# A minibinder for a bacterial UBC core domain-containing protein

The target is a bacterial UBC core domain-containing protein, and the sequence used here may represent just one of its domains.

Target sequence: MLPAIDEDHLRARAPDSVVSLDGGMICVLIPSFPLPANFTKTNADLLLRLSPGYPDVPPDMWWFEPPVLRADGRPIAATDVHENYLGRTWQRWSRHLAPGQWRSGIDSLESFLALVRKELEMAAKVLAA

The site is a surface of strands and loops that mixes nonpolar and charged side chains. A 63-residue minibinder lies against it with two helices.

Starting binder sequence: NEEMRRILEYILDFLKKPVIFLMQEYREMHGSGNKDLDRLYHQMKDQLNQMMMMVMMMLEKLQ

Backbone model:
């Protein structure tokens, strides 16, 4: 199960979220996750897949459905893989935490979701030079 | 039941180590052209997580 700090965070900030077990993972579904400007959609469902060893095992990658795509049609790096979970097909964002970035007992879903939002902002701004 | 709980908690904690190791190593040596290694990494990680889930569910049955 999720630590109490994460359950409290989801209850406060994402009350429509659903936590389930699937394929040996703890799945956190956050419906209608807001996207910044410059994507084709204003929101998408966000899926987090956490190891049963979370938070000692850090989170890795995240998934969107429908796919999160730039409004200008330019590709977003490392988002070309699609995977099936919970009876749906998800766009995978293959992003990995840097060594030492995840601090067990300090970092949480709140800090991981802040990273997701930061990566979305960066993806919205990146233009081919 | 207390002995079994202690054993299962030890196993769960022990299984975390290879998952953390695989995630760190994959990040360091991931290559765009090696699809077979990528698949093996994900398969191994999935198996370890499934083992951890099984242990966690057994712990819940012991309460």
């Amino acid at each position: 199960m999720l630590p109490a700090i994460d359950e409290d965070h989801l209850r406060a900030r994402a009350p429509d979220s659903v936590v389930s077990l699937d394929g040996g993972m703890i799945c956190v579904l956050i419906p209608s996750f807001p996207l910044p400007a410059n994507f084709t959609k204003t929101n998408a469902d966000l899926l987090l897949r956490l190891s049963p060893g979370y938070p000692d095992v850090p989170p890795d990658m995240w998934w969107f459905e429908p796919p999160v795509l730039r409004a200008d049609g330019r590709p977003i790096a490392a988002t070309d893989v699609h995977e099936n979970y919970l009876g749906r097909t998800w766009q995978r964002w293959s992003r990995h935490l840097a060594p030492g970035q995840w601090r067990s007992g300090i970092d949480s879903l709140e800090s991981f979701l802040a990273l997701v939002r930061k990566e979305l902002e960066m993806a919205a701004k990146v233009l081919a030079a | 039941n207390e002995e079994m709980r202690r054993i299962l908690e030890y196993i769960l904690d022990f299984l975390k180590k290879p998952v953390i190791f695989l995630m760190q190593e994959y990040r360091e040596m991931h290559g765009s052209g090696n699809k077979d290694l990528d698949r093996l990494y994900h398969q191994m990680k999935d198996q370890l997580n499934q083992m951890m889930m099984m242990v966690m569910m057994m712990l819940e049955k012991l309460q």

Helix 1 runs past target Asp56 and Val57 toward the loop bearing His96, while helix 2 covers target Met25, Ser51 and Pro52. All structures and outcomes here are computed predictions, untested by experiment. Each binder mutant is compared with the parent, the best design up to that point.

## p.Arg27Gln

Arg27, on binder helix 1, lies along the target loop from His96 to Pro99 and hydrogen-bonds to the Leu97 backbone. With glutamine in its place, predicted affinity is essentially unchanged, and the parent stays. Gln27 keeps the hydrogen bond but gives up the packing, and binder Tyr26 leaves target His96. Those contacts apparently bring little net benefit.

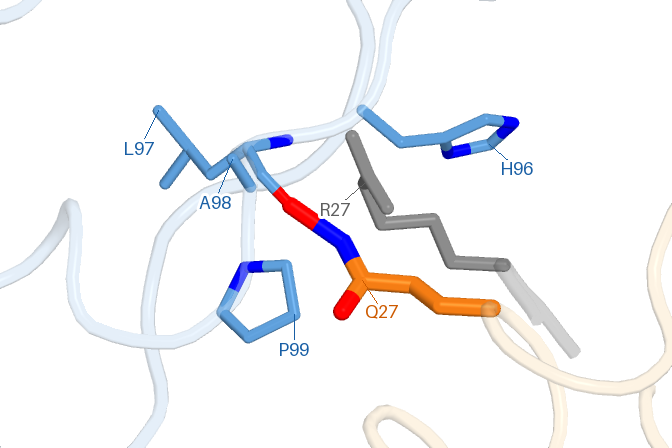
The p.Arg27Gln edit beside target His96 to Pro99, with the old side chain gray, the new one orange and target residues blue. Throughout, dashed lines are the polar contacts of just the one model drawn; only those that persist from model to model count as bonds in the text.

## p.Met52Tyr

Tyrosine replaces Met52, a helix 2 residue resting on target Pro52. Predicted affinity falls sharply. The mutant cannot be placed reliably on the target, so the idea that a rigid ring fits poorly here remains conjecture.

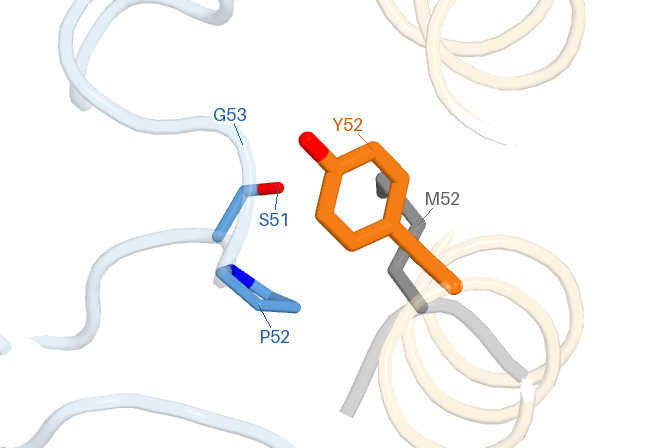
The p.Met52Tyr edit with target Ser51, Pro52 and Gly53.

## p.Lys16Asn + p.Arg27Ser

This mutant shortens both Arg27 and Lys16, a helix 1 residue that lies against target Gly53, Asp56 and Val57 and forms a salt bridge with Asp56. A large decrease in predicted affinity follows. Asn16 reaches only Val57, and Ser27 merely grazes target Leu97 and Pro99, although binder Glu28 now meets Pro99. The lost salt bridge is a plausible cause, but the two edits cannot be separated.

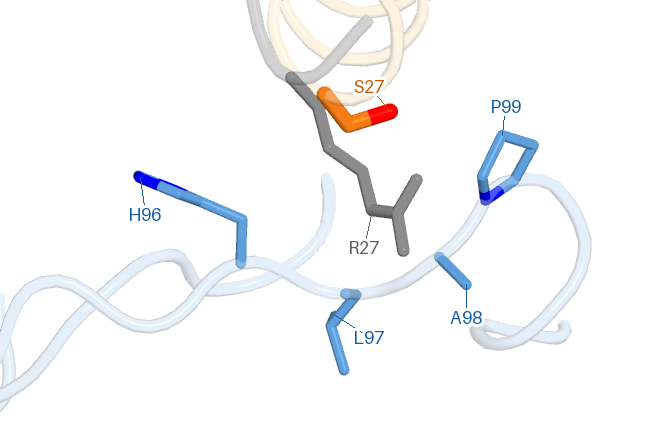
The p.Arg27Ser edit beside target His96 to Pro99.

## p.Arg27Val + p.His42Met

Valine replaces Arg27 at the target's His96 loop, and methionine replaces His42, which brushes target Met61 and Arg92 from helix 2. Predicted affinity rises, and this mutant becomes the parent.

Val27 sits against target His96, and Met42 against target Met61. Nearby, binder Asp38 gains a salt bridge to target Arg92, and binder Tyr41 a hydrogen bond to target Asp60. Nonpolar packing may seat the helices better, though this mutant alone cannot apportion the credit.

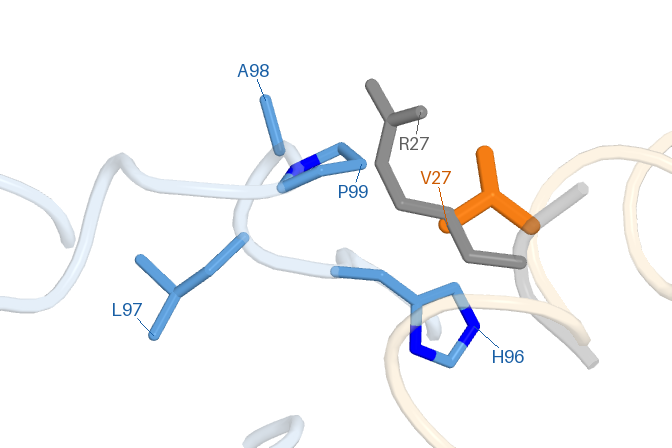
The p.Arg27Val edit beside target His96 to Pro99.

## p.Lys16Val

Binder Lys16, the charged partner of target Asp56, becomes valine. Predicted affinity decreases greatly. Val16 makes no lasting contact, and the binder shifts: its Lys17 takes over Asp56, while its Val19 and Met23 lose their hold on target Val57, Pro58 and Asp60. The substitute salt bridge seems to come at the expense of helix 1 packing.

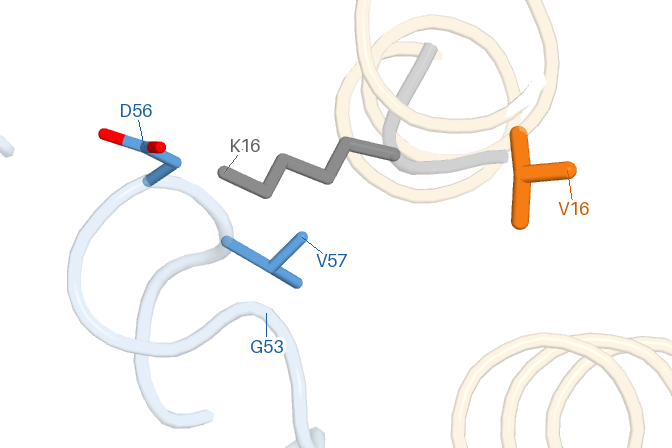
The p.Lys16Val edit with target Gly53, Asp56 and Val57.

## p.Tyr41His + p.Asn49Val

Two polar residues of helix 2 change together. Tyr41 hydrogen-bonds to target Asp60, and Asn49 to target Ser51 while also touching Met25 and Pro52. Predicted affinity falls steeply. His41 has no stable partner, and Val49 keeps Met25 and Pro52 but loses Ser51. Other contacts rearrange, including a new hydrogen bond from binder Gln50 to the target Gly23 backbone, but apparently fail to compensate.

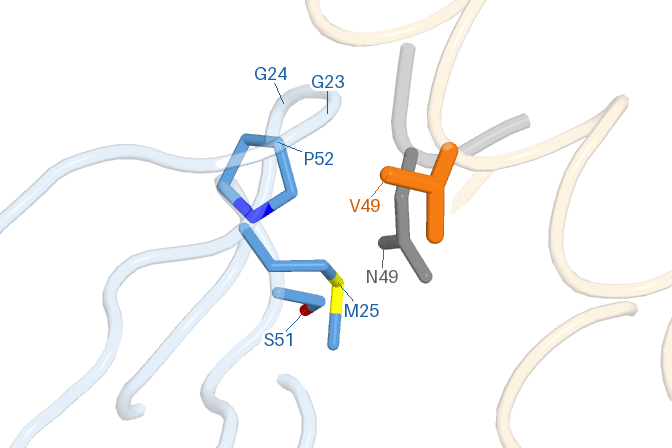
The p.Asn49Val edit of the double mutant, with target Gly23 to Met25, Ser51 and Pro52.

## p.Asn49Tyr

Here binder Asn49, bonded to target Ser51, gives way to the larger tyrosine. The result is a decrease in predicted affinity. Tyr49 touches the same target residues and reaches Val57 too, but the hydrogen bond is gone. Broader contact seems a poor exchange for a well-placed amide.

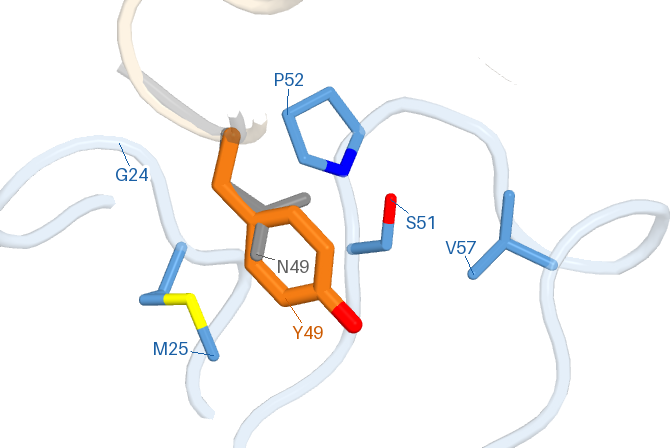
The p.Asn49Tyr edit among target Met25, Ser51, Pro52 and Val57.

## p.Asn49Val

Valine now replaces binder Asn49, the partner of target Ser51, with Tyr41 left intact. Predicted affinity falls, though less than in the double mutant. Val49 lies against target Gly24, Met25 and Pro52, while binder Met53 loses target Leu21 and Pro52. The bond from binder Gln50 to target Gly23 reappears. Both valine and tyrosine forfeit the Ser51 hydrogen bond, making that the likely shared cost.

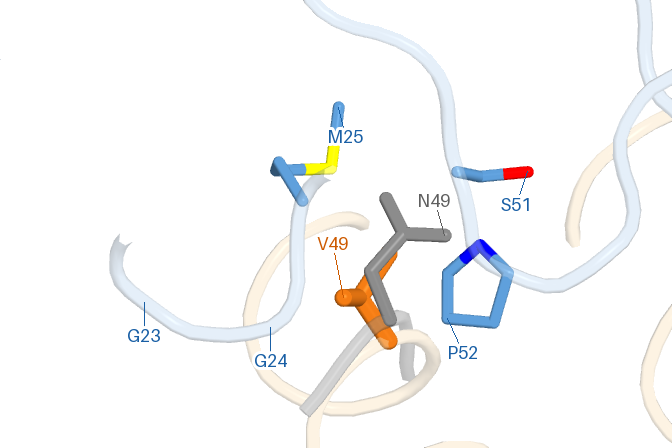
The lone p.Asn49Val edit with target Gly23 to Met25, Ser51 and Pro52.

## p.Glu28Arg

This edit reverses the charge of Glu28, a helix 1 residue with no persistent target contact. Predicted affinity increases, and Arg28 is carried forward. It makes no persistent contact either, so contacts do not explain the gain. Longer-range electrostatics or an effect on the helix itself may contribute.

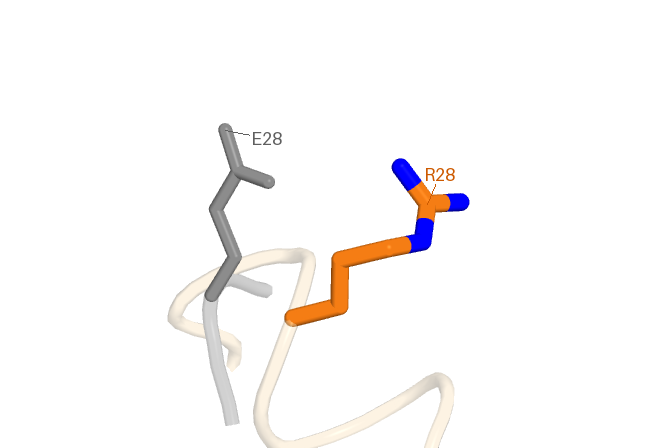
The p.Glu28Arg edit, with no target residue near enough to draw.

## p.Lys16Leu

Leucine, longer than valine but also uncharged, replaces binder Lys16 against target Gly53, Asp56 and Val57. There is a large fall in predicted affinity. Leu16 disengages and the binder shifts again, its Lys17 pairing with Asp56 while its Val19 and Met23 lose their packing. Extra hydrocarbon length appears unable to stand in for the charge.

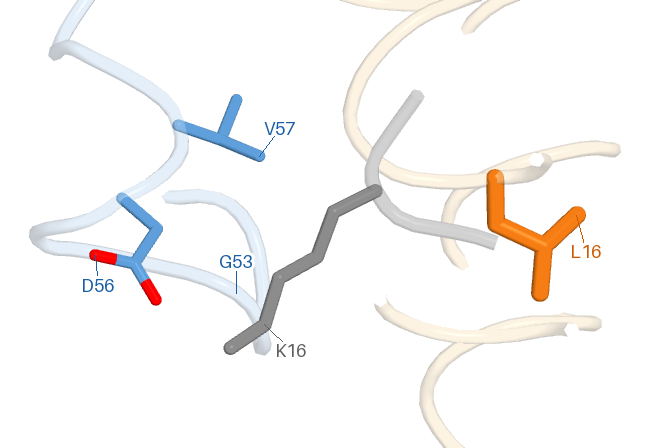
The p.Lys16Leu edit with target Gly53, Asp56 and Val57.

## p.Lys16His

The same lysine, paired with target Asp56, becomes histidine. Predicted affinity decreases sharply. His16 preserves the packing against target Gly53, Asp56 and Val57 but forms no salt bridge. Elsewhere, binder Tyr41 loses its bond to target Asp60, binder Asp38 approaches the like-charged target Glu83, and binder Asp46 pairs with target Arg49. Histidine is mostly neutral at physiological pH, so a missing charge could account for every replacement at position 16.

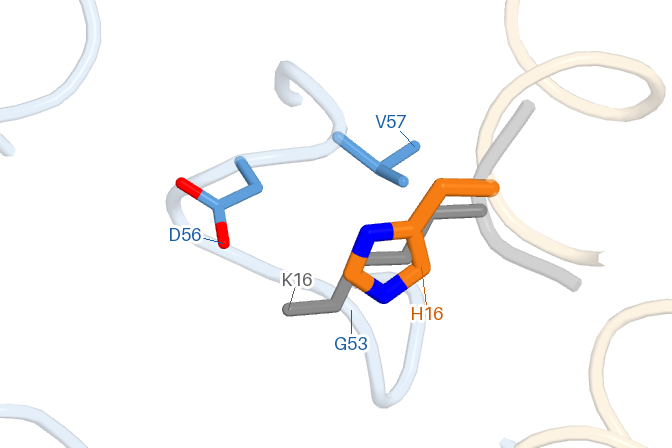
The p.Lys16His edit with target Gly53, Asp56 and Val57.

## p.Met42His + p.Leu48Pro

Binder Met42, which rests on target Met61, reverts to histidine, while Leu48, which has no regular target contact, becomes proline. Predicted affinity falls far below the parent's, and no dependable binding arrangement emerges. Proline lacks the backbone amide hydrogen that a helix uses and may disrupt helix 2, but its effect is not isolated.

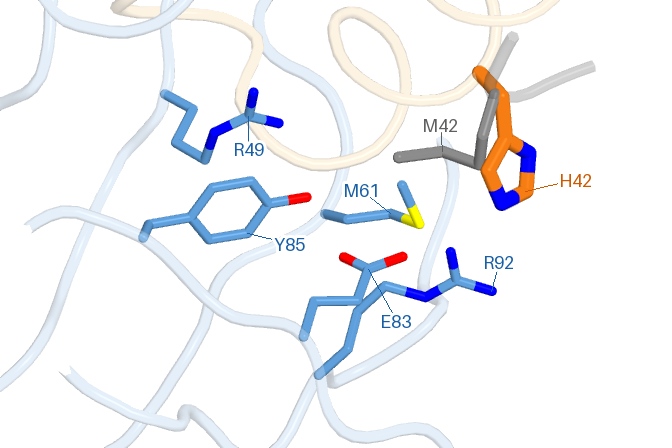
The p.Met42His edit, with the mutant overlaid on the parent's pose, near target Arg49, Met61, Glu83, Tyr85 and Arg92.

## p.Tyr41His

Histidine replaces binder Tyr41, the hydrogen-bond partner of target Asp60, this time alone. Predicted affinity decreases. His41 makes no sustained contact, and a new bond from binder Tyr26 to target Arg92 does not make up the difference. The shorter side chain probably cannot reach the carboxylate.

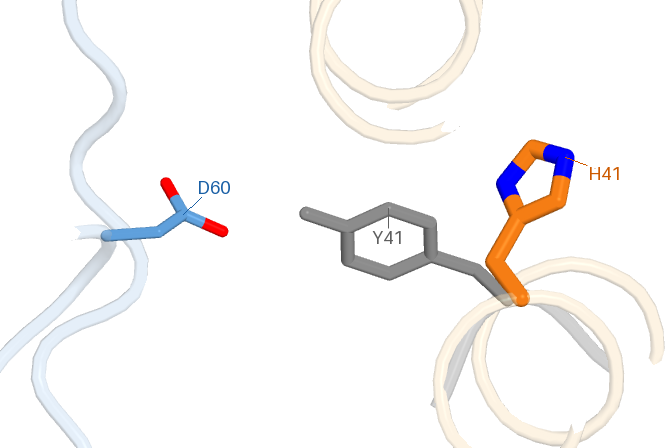
The p.Tyr41His edit with target Asp60.

## p.Met42His

Binder Met42, lying against target Met61, returns to histidine without the accompanying proline. Predicted affinity falls. His42 still touches Met61, so the difference may lie in the quality of the contact, with flexible, nonpolar methionine better matched to another methionine. The milder loss also suggests that Pro48 adds harm of its own in the double mutant.

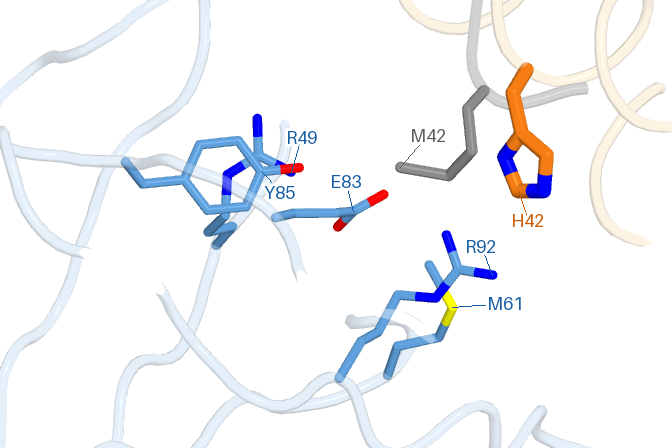
The lone p.Met42His edit near target Arg49, Met61, Glu83, Tyr85 and Arg92.

## p.Val27Arg

Binder Val27, in contact with target His96, reverts to arginine. The decrease in predicted affinity is large. Yet Arg27 touches target His96, Ala98 and Pro99 and regains the Leu97 backbone bond, so contacts alone do not explain the result. Ordering and desolvating a long polar side chain may cost more than it returns, and repulsion from binder Arg28 may now add to that cost.

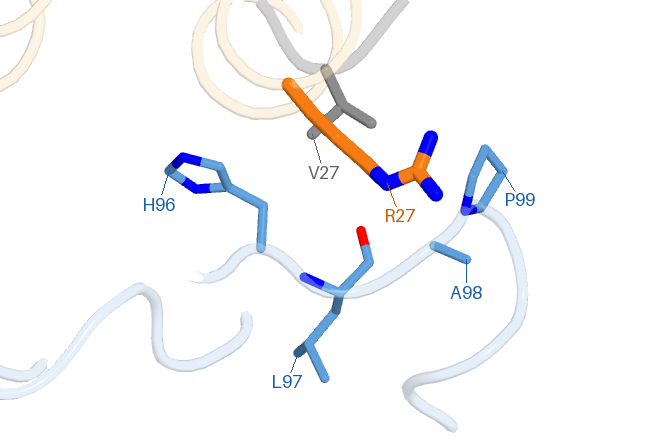
The p.Val27Arg edit beside target His96 to Pro99.

## p.Val19Leu

On helix 1, Val19 touches target Val57 and is lengthened to leucine. Predicted affinity rises, making this mutant the parent. Leu19 keeps the contact, and binder Met23 now meets Val57 as well. The longer branch probably completes a snugger nonpolar cluster around that target residue.

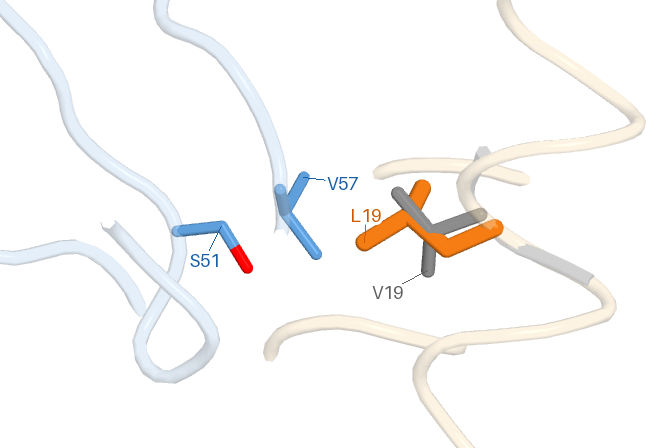
The p.Val19Leu edit with target Ser51 and Val57.

## p.Met52His

Histidine takes the place of binder Met52 over target Pro52. Predicted affinity falls greatly. His52 touches target Pro52 and Gly53, while binder Lys16 loses Gly53. The ring may crowd the lysine, and together with the tyrosine result this suggests that a flexible, nonpolar chain fits here better than an aromatic one.

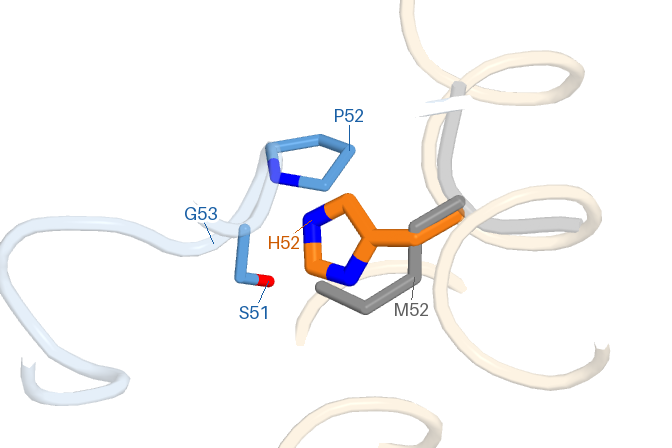
The p.Met52His edit with target Ser51, Pro52 and Gly53.

## What the target wants from a binder

The best design carries p.Val19Leu + p.Arg27Val + p.Glu28Arg + p.His42Met. Its predicted affinity is far above that of the start, and its interface is modelled with confidence.

Final binder sequence: NEEMRRILEYILDFLKKPLIFLMQEYVRMHGSGNKDLDRLYMQMKDQLNQMMMMVMMMLEKLQ

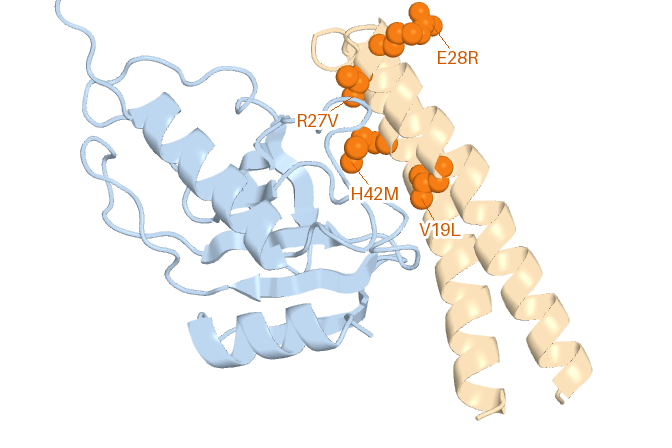
The final complex, with the target pale blue, the binder pale orange and side chains that differ from the start as orange spheres.

On helix 1, the predictions favor lysine at position 16 to pair with target Asp56, and nonpolar Leu19, Ile20 and Met23 around target Val57. Compact Val27 joins binder Tyr26 against target His96. Arginine is preferred to glutamate at position 28, despite lacking a direct partner.

On helix 2, they favor precisely placed polar groups: Tyr41 for target Asp60 and Asn49 for target Ser51. Flexible methionines suit position 42, against target Met61, and position 52, against target Pro52. Salt bridges from binder Asp38 and Lys45 to target Arg92 and Asp60, respectively, and packing by binder Met53 and Met56 complete the interface, though no edit tests them.

The predictions argue against uncharged residues at binder position 16, rings at 52, arginine at 27 alongside Arg28, loss of the hydrogen bonds at 41 and 49, and probably proline within helix 2. On this surface, they reward a side chain's chemical fit more consistently than the breadth of its contacts.